The target is a cyclin from Paramecium.

Target sequence: MSQIRLRPCEQDCNRTQESRLVKGISEILEQLIELAEGLDIKDSLFHSQKVPSITLENYMSRIVRYTKCSEECLVIAFIYLSRIQELNQELQLNRQSAHRLLFIAIVLAIKYQDDDIFKNDYYAKVGGITMWELNDMEEVFLELLDYKLFVQQDLYYLNLKKIKQSSRK

Starting binder, a 73-residue minibinder: DDDDARLYSDEELEEFEKKNPPISREEAIALAEEILKKDVKEAGILLRGDDLALYRIALNNPKGKLAKLLRKQ

This is the structural model for those sequences.
């Protein structure tokens, strides 16, 4: 069984950690984006034509609300973002790519972790992109991950701790 | 253009959700078998989240590269 399960003592607290995870991931991503400022920007499939006006934090909150994803999907998505960058050091996480990369990572985490999923037509509406863009980005993201979607439990909790520590700042 | 300007309102998303019920794990496997023309159950009984995710991605994009690869296997 590959699904991540929360520790048994705090089943009712699952939803209360959601905002902490959203904030923690947003802060880590914002720091990475700041470090990427000044680098030459290269177009990619994930590069939007203009910088989105919605913040990463608010975008992520919206995605979680309307996909109904489990909180585990946020940690798993963060792991996928770390993994894709580790495997593709030329892939730029910047102001114009972060929203799309984050969104696709969450969609893949949902398909990995959750029991129920929506169709891509609906996910595309939640993400504010076309279904064709979602399909293309999903395919490319998988290829860049070398199809490595499995998340070990110890890796999950290591990253959960990192995210929680970021949200306290 | 949909990706640049079209963040739907809360009300619009609520309406879309009503018209797009989720697919259960079991339903996804069954639909993937039909679309991929494979006995996913034989390979899929041992499937874990990473393999199941591949079939769910293929289900959601049956004319894409991944679906074509899975049909060839």
């Amino acid at each position: 069984m590959s699904q991540i399960r929360l520790r048994p003592c705090e089943q009712d607290c699952n939803r209360t950690q959601e905002s902490r995870l959203v904030k923690g991931i947003s802060e880590i991503l914002e720091q990475l984006i700041e470090l990427a400022e000044g680098l030459d920007i290269k177009d990619s499939l994930f590069h939007s034509q203009k910088v989105p006006s919605i913040t990463l934090e608010n975008y992520m909150s919206r995605i979680v609300r309307y996909t109904k994803c489990s909180e585990e999907c946020l940690v798993i998505a963060f792991i996928y973002l770390s993994r894709i960058q580790e495997l593709n050091q030329e892939l730029q996480l910047n102001r114009q790519s972060a929203h799309r990369l984050l969104f696709i990572a969450i969609v893949l985490a949902i398909k990995y972790q959750d029991d129920d999923i929506f169709k891509n037509d609906y996910y595309a509406k939640v993400g504010g992109i076309t279904m064709w863009e979602l399909n293309d980005m999903e395919e490319v993201f998988l290829e860049l991950l070398d199809y490595k979607l499995f998340v070990q439990q110890d890796l999950y909790y290591l990253n959960l701790k990192k995210i929680k520590q970021s949200s306290r700042k | 253009d949909d990706d640049d300007a079209r963040l739907y309102s809360d009300e619009e998303l609520e309406e879309f959700e009503k018209k797009n019920p989720p697919i259960s794990r079991e339903e996804a496997i069954a639909l993937a078998e039909e679309i991929l023309k494979k006995d996913v159950k034989e390979a899929g009984i041992l499937l874990r989240g990473d393999d199941l995710a591949l079939y769910r991605i293929a289900l959601n994009n049956p004319k894409g590269k991944l679906a074509k690869l899975l049909r060839k296997q």

Every structure and every effect on binding described here comes from computation, not experiment.

The first step applies R25V/A53T/K63E to the starting binder, our initial incumbent. Binder Arg25 forms a salt bridge and a backbone hydrogen bond with target Asp115, Ala53 rests on target Tyr112, and Lys63 has no steady partner. According to the structural model, the edits leave binding about the same, so the incumbent stays. The pose shifts: Val25 keeps the backbone bond and lies against target Asp115 and Ile117, while Thr53 meets target Glu138 and Glu63 meets Phe150. New packing may offset the lost salt bridge.

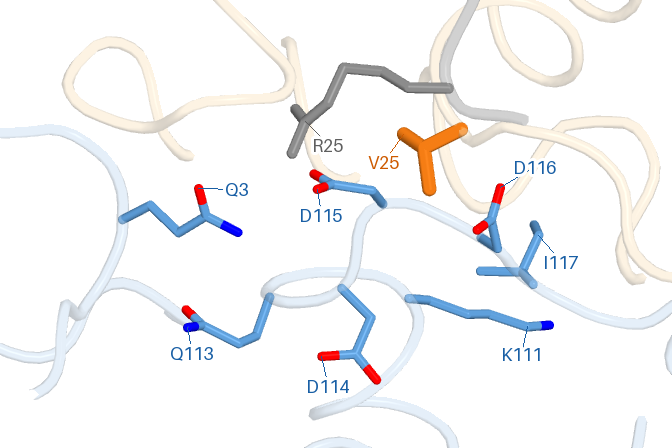
R25V near target Asp115 and Ile117, with the old side chain gray, the new one orange and target residues blue. In every panel, a dashed line is a polar contact in that particular model; only those that persist from model to model count as bonds in the text.

Next comes E17K/R25S/K65Y. Binder Glu17 pairs with target Lys68 and lies against Phe118 and Tyr122; Arg25 and Lys65 pair with target Asp115 and Glu143. This variant's predicted binding is far weaker than the incumbent's. All those salt bridges disappear, and Lys17 puts a positive charge beside target Lys68. Ser25 and Tyr65 hydrogen-bond to the target backbone, but that apparently cannot replace the charge pairing.

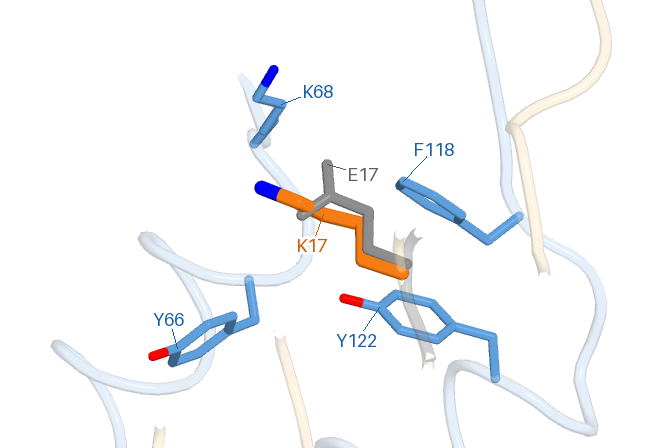
E17K beside target Lys68, Phe118 and Tyr122.

In D2W/L7S/F16Y, binder Asp2 has no steady contact, Leu7 nestles against target Ile54, Tyr59 and Arg62, and Phe16 lies on target Tyr122 and Lys125. Introduced into this binder, the edits are predicted to impair binding. Trp2 reaches target Ile54, but Ser7 only grazes Arg62, and Tyr16 retains Lys125 alone. Lost hydrophobic packing is a likely cause.

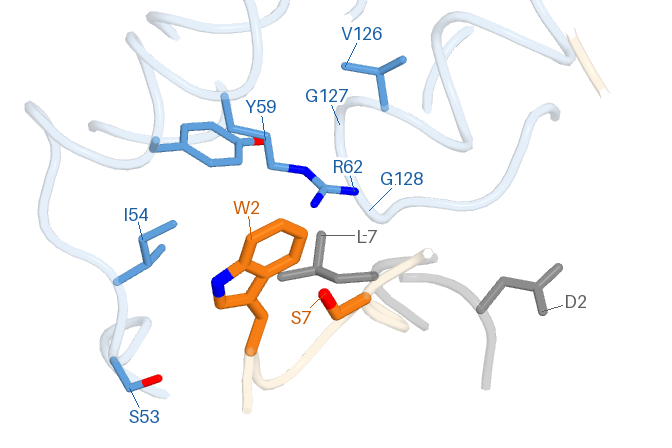
D2W and L7S near target Ile54, Tyr59 and Arg62, with the old binder laid onto the new pose.

N20E/R56Y/K65H replaces binder Asn20, which touches target Tyr122, Lys65, which pairs with target Glu143, and Arg56, which hydrogen-bonds to the target backbone at Lys111, Asp114 and Asp115. According to the model, binding decreases. Tyr56 preserves packing on target Lys111 and Ile117, but its ring cannot reproduce arginine's fan of hydrogen bonds. His65 loses the salt bridge and Glu20 approaches the like-charged target Asp121, so each edit may contribute.

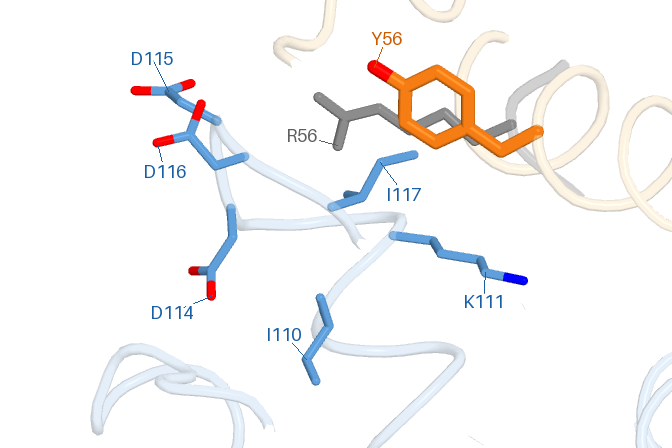
R56Y among target Lys111, Asp114, Asp115 and Ile117.

D4E/I35V/K63E alters the periphery: binder Asp4 only brushes target Lys50 and Gly128, and Ile35 and Lys63 have no steady target contact. Here, computed binding is stronger than the incumbent's, and the variant takes its place. Glu4 merely grazes target Ile129 and Thr130, and the other new residues make no steady contact. However, binder Asp2 now hydrogen-bonds to target Lys125, and Asp3 engages target Thr130 and the Met131 backbone. A better-seated N-terminal loop may explain the gain, though no single edit can be credited.

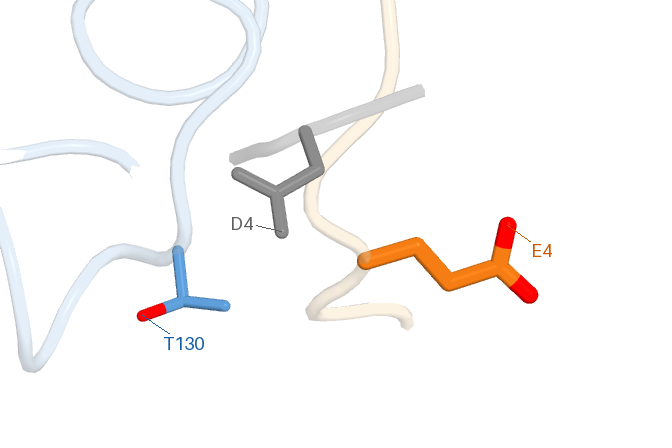
D4E near target Thr130, with the old binder laid onto the new pose.

The next step is E27Q/R48S/D50E. Binder Glu27 and Arg48 lack steady partners, while Asp50, in the third helix, lies against target Tyr112, Leu149 and Phe150. These edits are predicted to improve binding, and all are carried forward in a new incumbent. Glu50 hydrogen-bonds to the backbone of target Leu149 and Phe150, Ser48 skims target Ser2, and Gln27 stays clear. Glutamate's extra methylene plausibly brings its carboxylate within reach of the backbone NH groups.

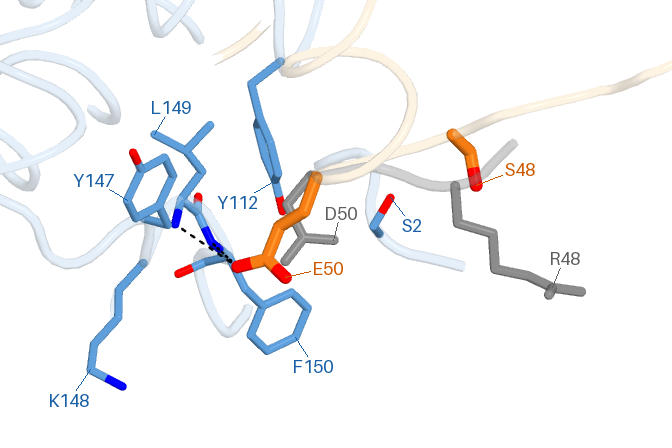
D50E and R48S with target Ser2, Tyr112, Leu149 and Phe150.

R25K/A53E/K65R swaps the binder residues that pair with target Asp115 and Glu143, along with Ala53, now tucked against target Lys111 and Tyr112. The model predicts a large decrease in binding. Lys25 loses the salt bridge despite keeping its charge, whereas Arg65 pairs with both target Glu139 and Glu143. Glu53 touches only target Tyr112, and binder Glu50 and Arg56 lose some of their bonds to the target backbone. A larger, charged residue at 53 may unsettle this helix's fit.

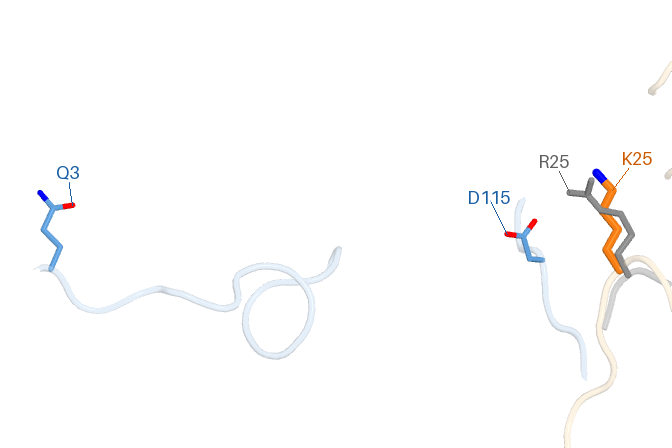
R25K with target Gln3 and Asp115.

In D10P/L31R/E63K, binder Asp10 pairs with target Arg65 and hydrogen-bonds to Tyr66, Leu31 brushes target Lys119, and Glu63 has no steady partner. This variant's modelled binding is weaker than the incumbent's. Pro10 keeps only packing on target Tyr66, Arg31 brings a like charge near target Lys119, and Lys63 remains unengaged. Repulsion and lost polar bonds are both candidate causes.

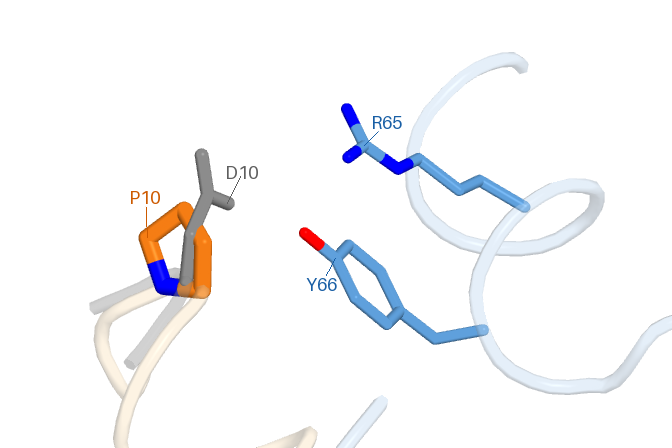
D10P beside target Arg65 and Tyr66.

D3P/E50D/R56Q changes binder residues that all hydrogen-bond to the target backbone: Asp3 at Met131, Glu50 at Leu149 and Phe150, and Arg56 at Lys111, Asp114 and Asp115. Together, the edits are predicted to impair binding severely. Pro3 loses steady contact, Asp50 returns to packing alone, and Gln56 simply leans on target Lys111. The shorter side chains probably cannot reach their former partners, and proline has no polar side chain to offer.

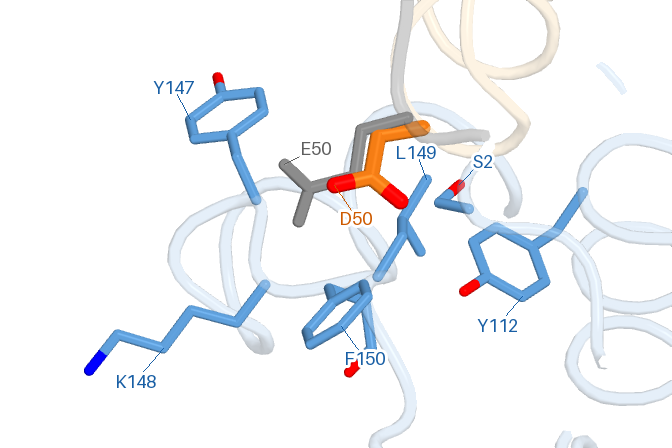
E50D with target Tyr112, Leu149 and Phe150.

Next is R6L/R25H/I57M. Binder Arg6 makes a backbone hydrogen bond with target Gly128, Arg25 pairs with target Asp115, and Ile57 sits against target Leu108, Glu138 and Leu142. According to the model, binding decreases. Leu6 loses its bond, His25 keeps only the backbone link, and Met57 touches the leucines but not Glu138. Binder Asp3 also releases target Thr130 and Met131, suggesting that a loosened N-terminal loop is part of the cost.

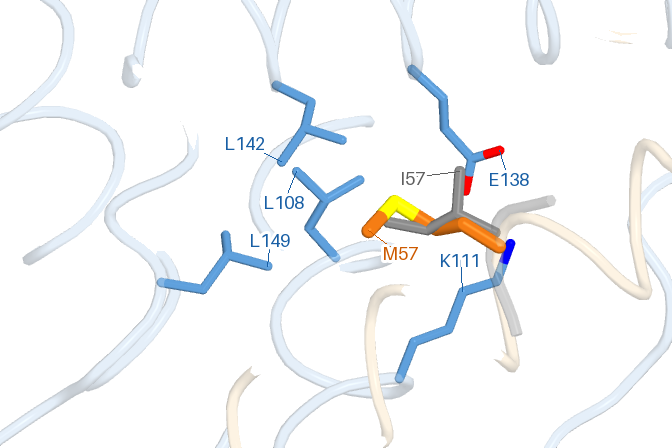
I57M among target Leu108, Glu138 and Leu142.

D10F/P22D/E50Y replaces binder Asp10, the partner of target Arg65 and Tyr66, Pro22, which rests on target Phe118, and Glu50, bonded to the target's Leu149 and Phe150 backbone. Predicted binding is far weaker than the incumbent's. The model cannot place this variant with confidence, so there are no new contacts to interpret. Disturbing several separate patches at once may be too much.

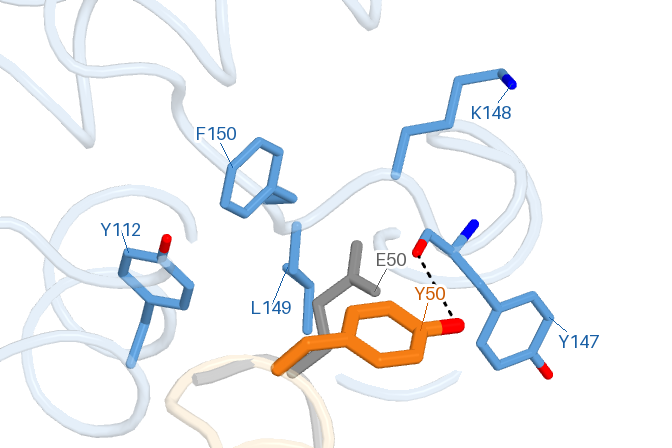
E50Y with target Tyr147, Leu149 and Phe150.

E17M/E50Y/K65P again removes the backbone-binding Glu50, this time with binder Glu17 and Lys65, the salt-bridge partners of target Lys68 and Glu143. In this binder, the edits are expected to impair binding greatly. Met17 preserves packing but not charge pairing, and Tyr50 turns to target Tyr147. Pro65, lacking a backbone NH, loses the hydrogen bond to target Glu139, as does neighboring binder Asn61. Packing seems a poor substitute for these polar links.

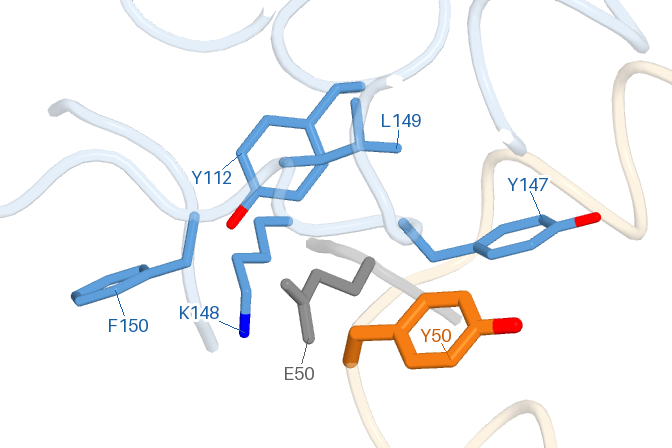
E50Y near target Tyr112, Tyr147 and Leu149.

In E4W/F16W/N61S, binder Glu4 skims target Ile129 and Thr130, Phe16 lies on target Tyr122 and Lys125, and Asn61 touches target Asn135 and hydrogen-bonds to Glu139. The model predicts a steep decrease in binding. Trp4 gains packing on target Pro52, His99, Arg100 and Ile129, and Trp16 keeps its partners. Yet Ser61 loses the hydrogen bond, and binder Asp3 and Asn20 lose their contacts. The bulky rings may displace their neighbors.

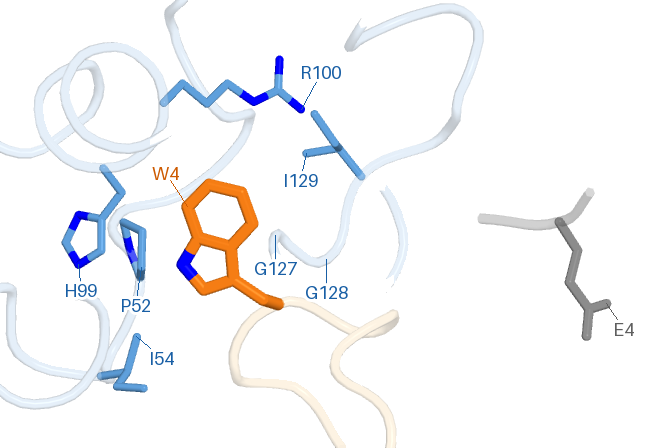
E4W among target Pro52, His99, Arg100 and Ile129, with the old binder laid onto the new pose.

E17A/L52M/A53R involves binder Glu17, which engages target Lys68, Phe118 and Tyr122, Leu52, which brushes target Lys111, and Ala53, set against target Lys111 and Tyr112. This variant's computed binding falls far below the incumbent's. Ala17 keeps only Tyr122, and Met52 has no steady contact. Arg53 hydrogen-bonds to the target's Tyr112 backbone, but binder Arg25 loses its backbone bond to target Asp115. Crowding at 53 and the missing salt bridge at 17 could both matter.

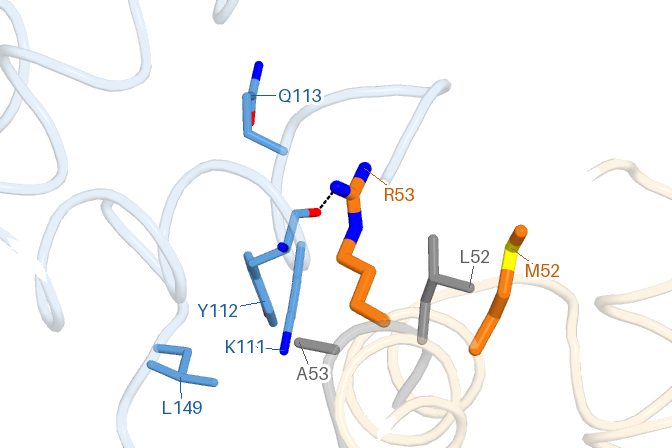
A53R and L52M near target Lys111 and Tyr112.

With D10S/P21M/K65R, the residues replaced are binder Asp10, bonded to target Arg65 and Tyr66, Pro21, which grazes target Phe118, and Lys65, paired with target Glu143. The edits have little predicted effect on binding, and the incumbent stays. Ser10 and Met21 make only glancing contacts, while the binder's new Arg65 pairs with target Glu139 and Glu143. Either that pairing compensates or Asp10's bonds matter little. The result also suggests that K65R did not drive the earlier loss with R25K/A53E.

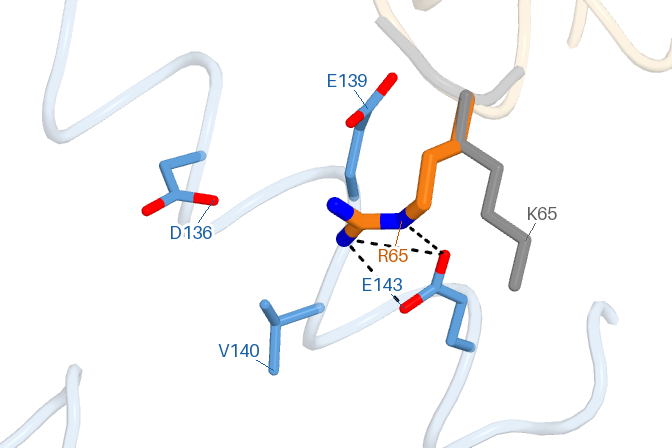
K65R beside target Glu139 and Glu143.

F16L/I23K/E50L changes binder Phe16, on target Tyr122 and Lys125, Ile23, which packs and makes a backbone bond with target Ile117, and the backbone-binding Glu50. According to the model, binding decreases sharply. Leu16 keeps its partners with a smaller surface, Lys23 retains the backbone bond without the packing, and Leu50 touches target Leu149 but has no hydrogen-bonding side chain. These losses probably add up.

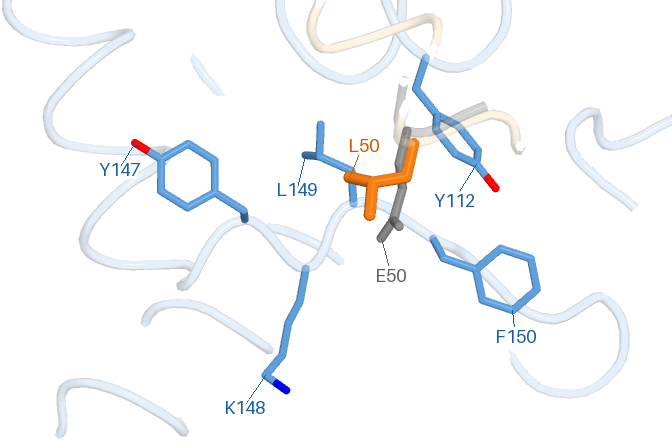
E50L with target Leu149 and Phe150.

In D3E/E50L/L54F, binder Asp3 engages target Thr130 and Met131, Glu50 bonds to target Leu149 and Phe150, and Leu54 rests on target Leu142. Predicted binding is weaker than the incumbent's. Glu3 only brushes Thr130, although binder Asp2 takes over its former contacts. Phe54 moves to target Tyr147 and Leu149, and Leu50 again offers only packing. Added hydrophobic contact apparently does not repay the lost hydrogen bonds.

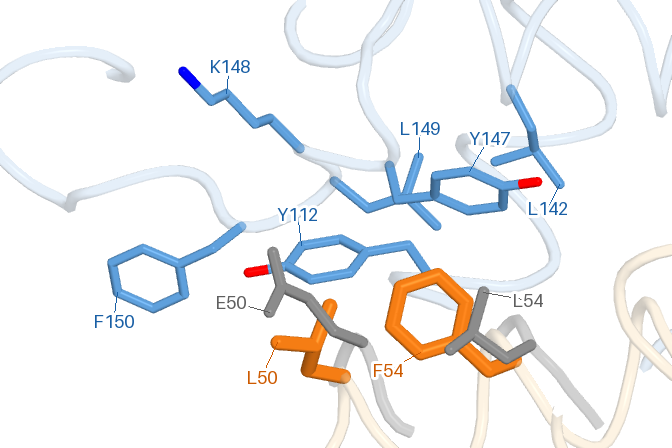
E50L and L54F near target Leu142, Tyr147, Leu149 and Phe150.

The best design overall carries D4E/E27Q/I35V/R48S/D50E/K63E. Its predicted binding is far stronger than the starting binder's, and its interface is modelled with confidence.

Final sequence: DDDEARLYSDEELEEFEKKNPPISREQAIALAEEVLKKDVKEAGILLSGEDLALYRIALNNPEGKLAKLLRKQ

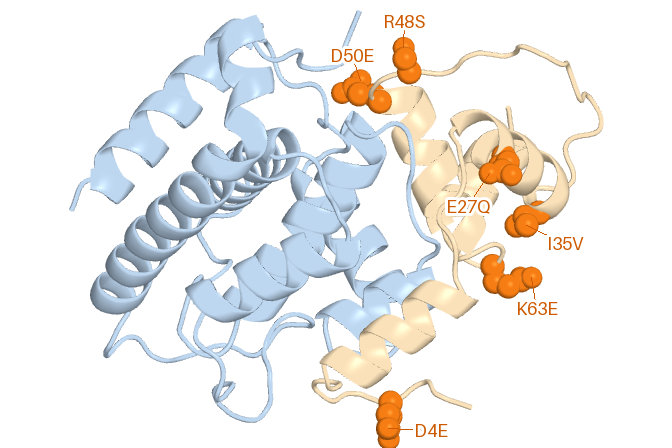
The final complex, with the target pale blue, the binder pale orange and side chains that differ from the start as orange spheres.

Because edits always come in groups, the lessons for single positions are inferences. The predictions favor a binder that satisfies the target's exposed backbone: glutamate at binder position 50 for target Leu149 and Phe150, arginine at 56 for Lys111, Asp114 and Asp115, and aspartate at 3 for Met131. They also favor matched charges, with binder Glu17 facing target Lys68 and lysine or arginine at 65 facing target Glu143. Binder Asn61 adds a hydrogen bond to target Glu139. The salt bridges of binder Asp10 and Arg25 look more negotiable, since each is lost in a variant that scores on par.

For packing, the predictions favor binder Leu7 against target Ile54, Tyr59 and Arg62, Phe16 against Tyr122 and Lys125, Ile23 against Ile117, and Ile57 against Leu108 and Leu142, with a small residue at binder position 53. They disfavor like charges near target Lys68, Lys119 or Asp121, long charged side chains at binder position 53, proline at 65, and trading the hydrogen bonds at 50 or 56 for hydrophobic bulk.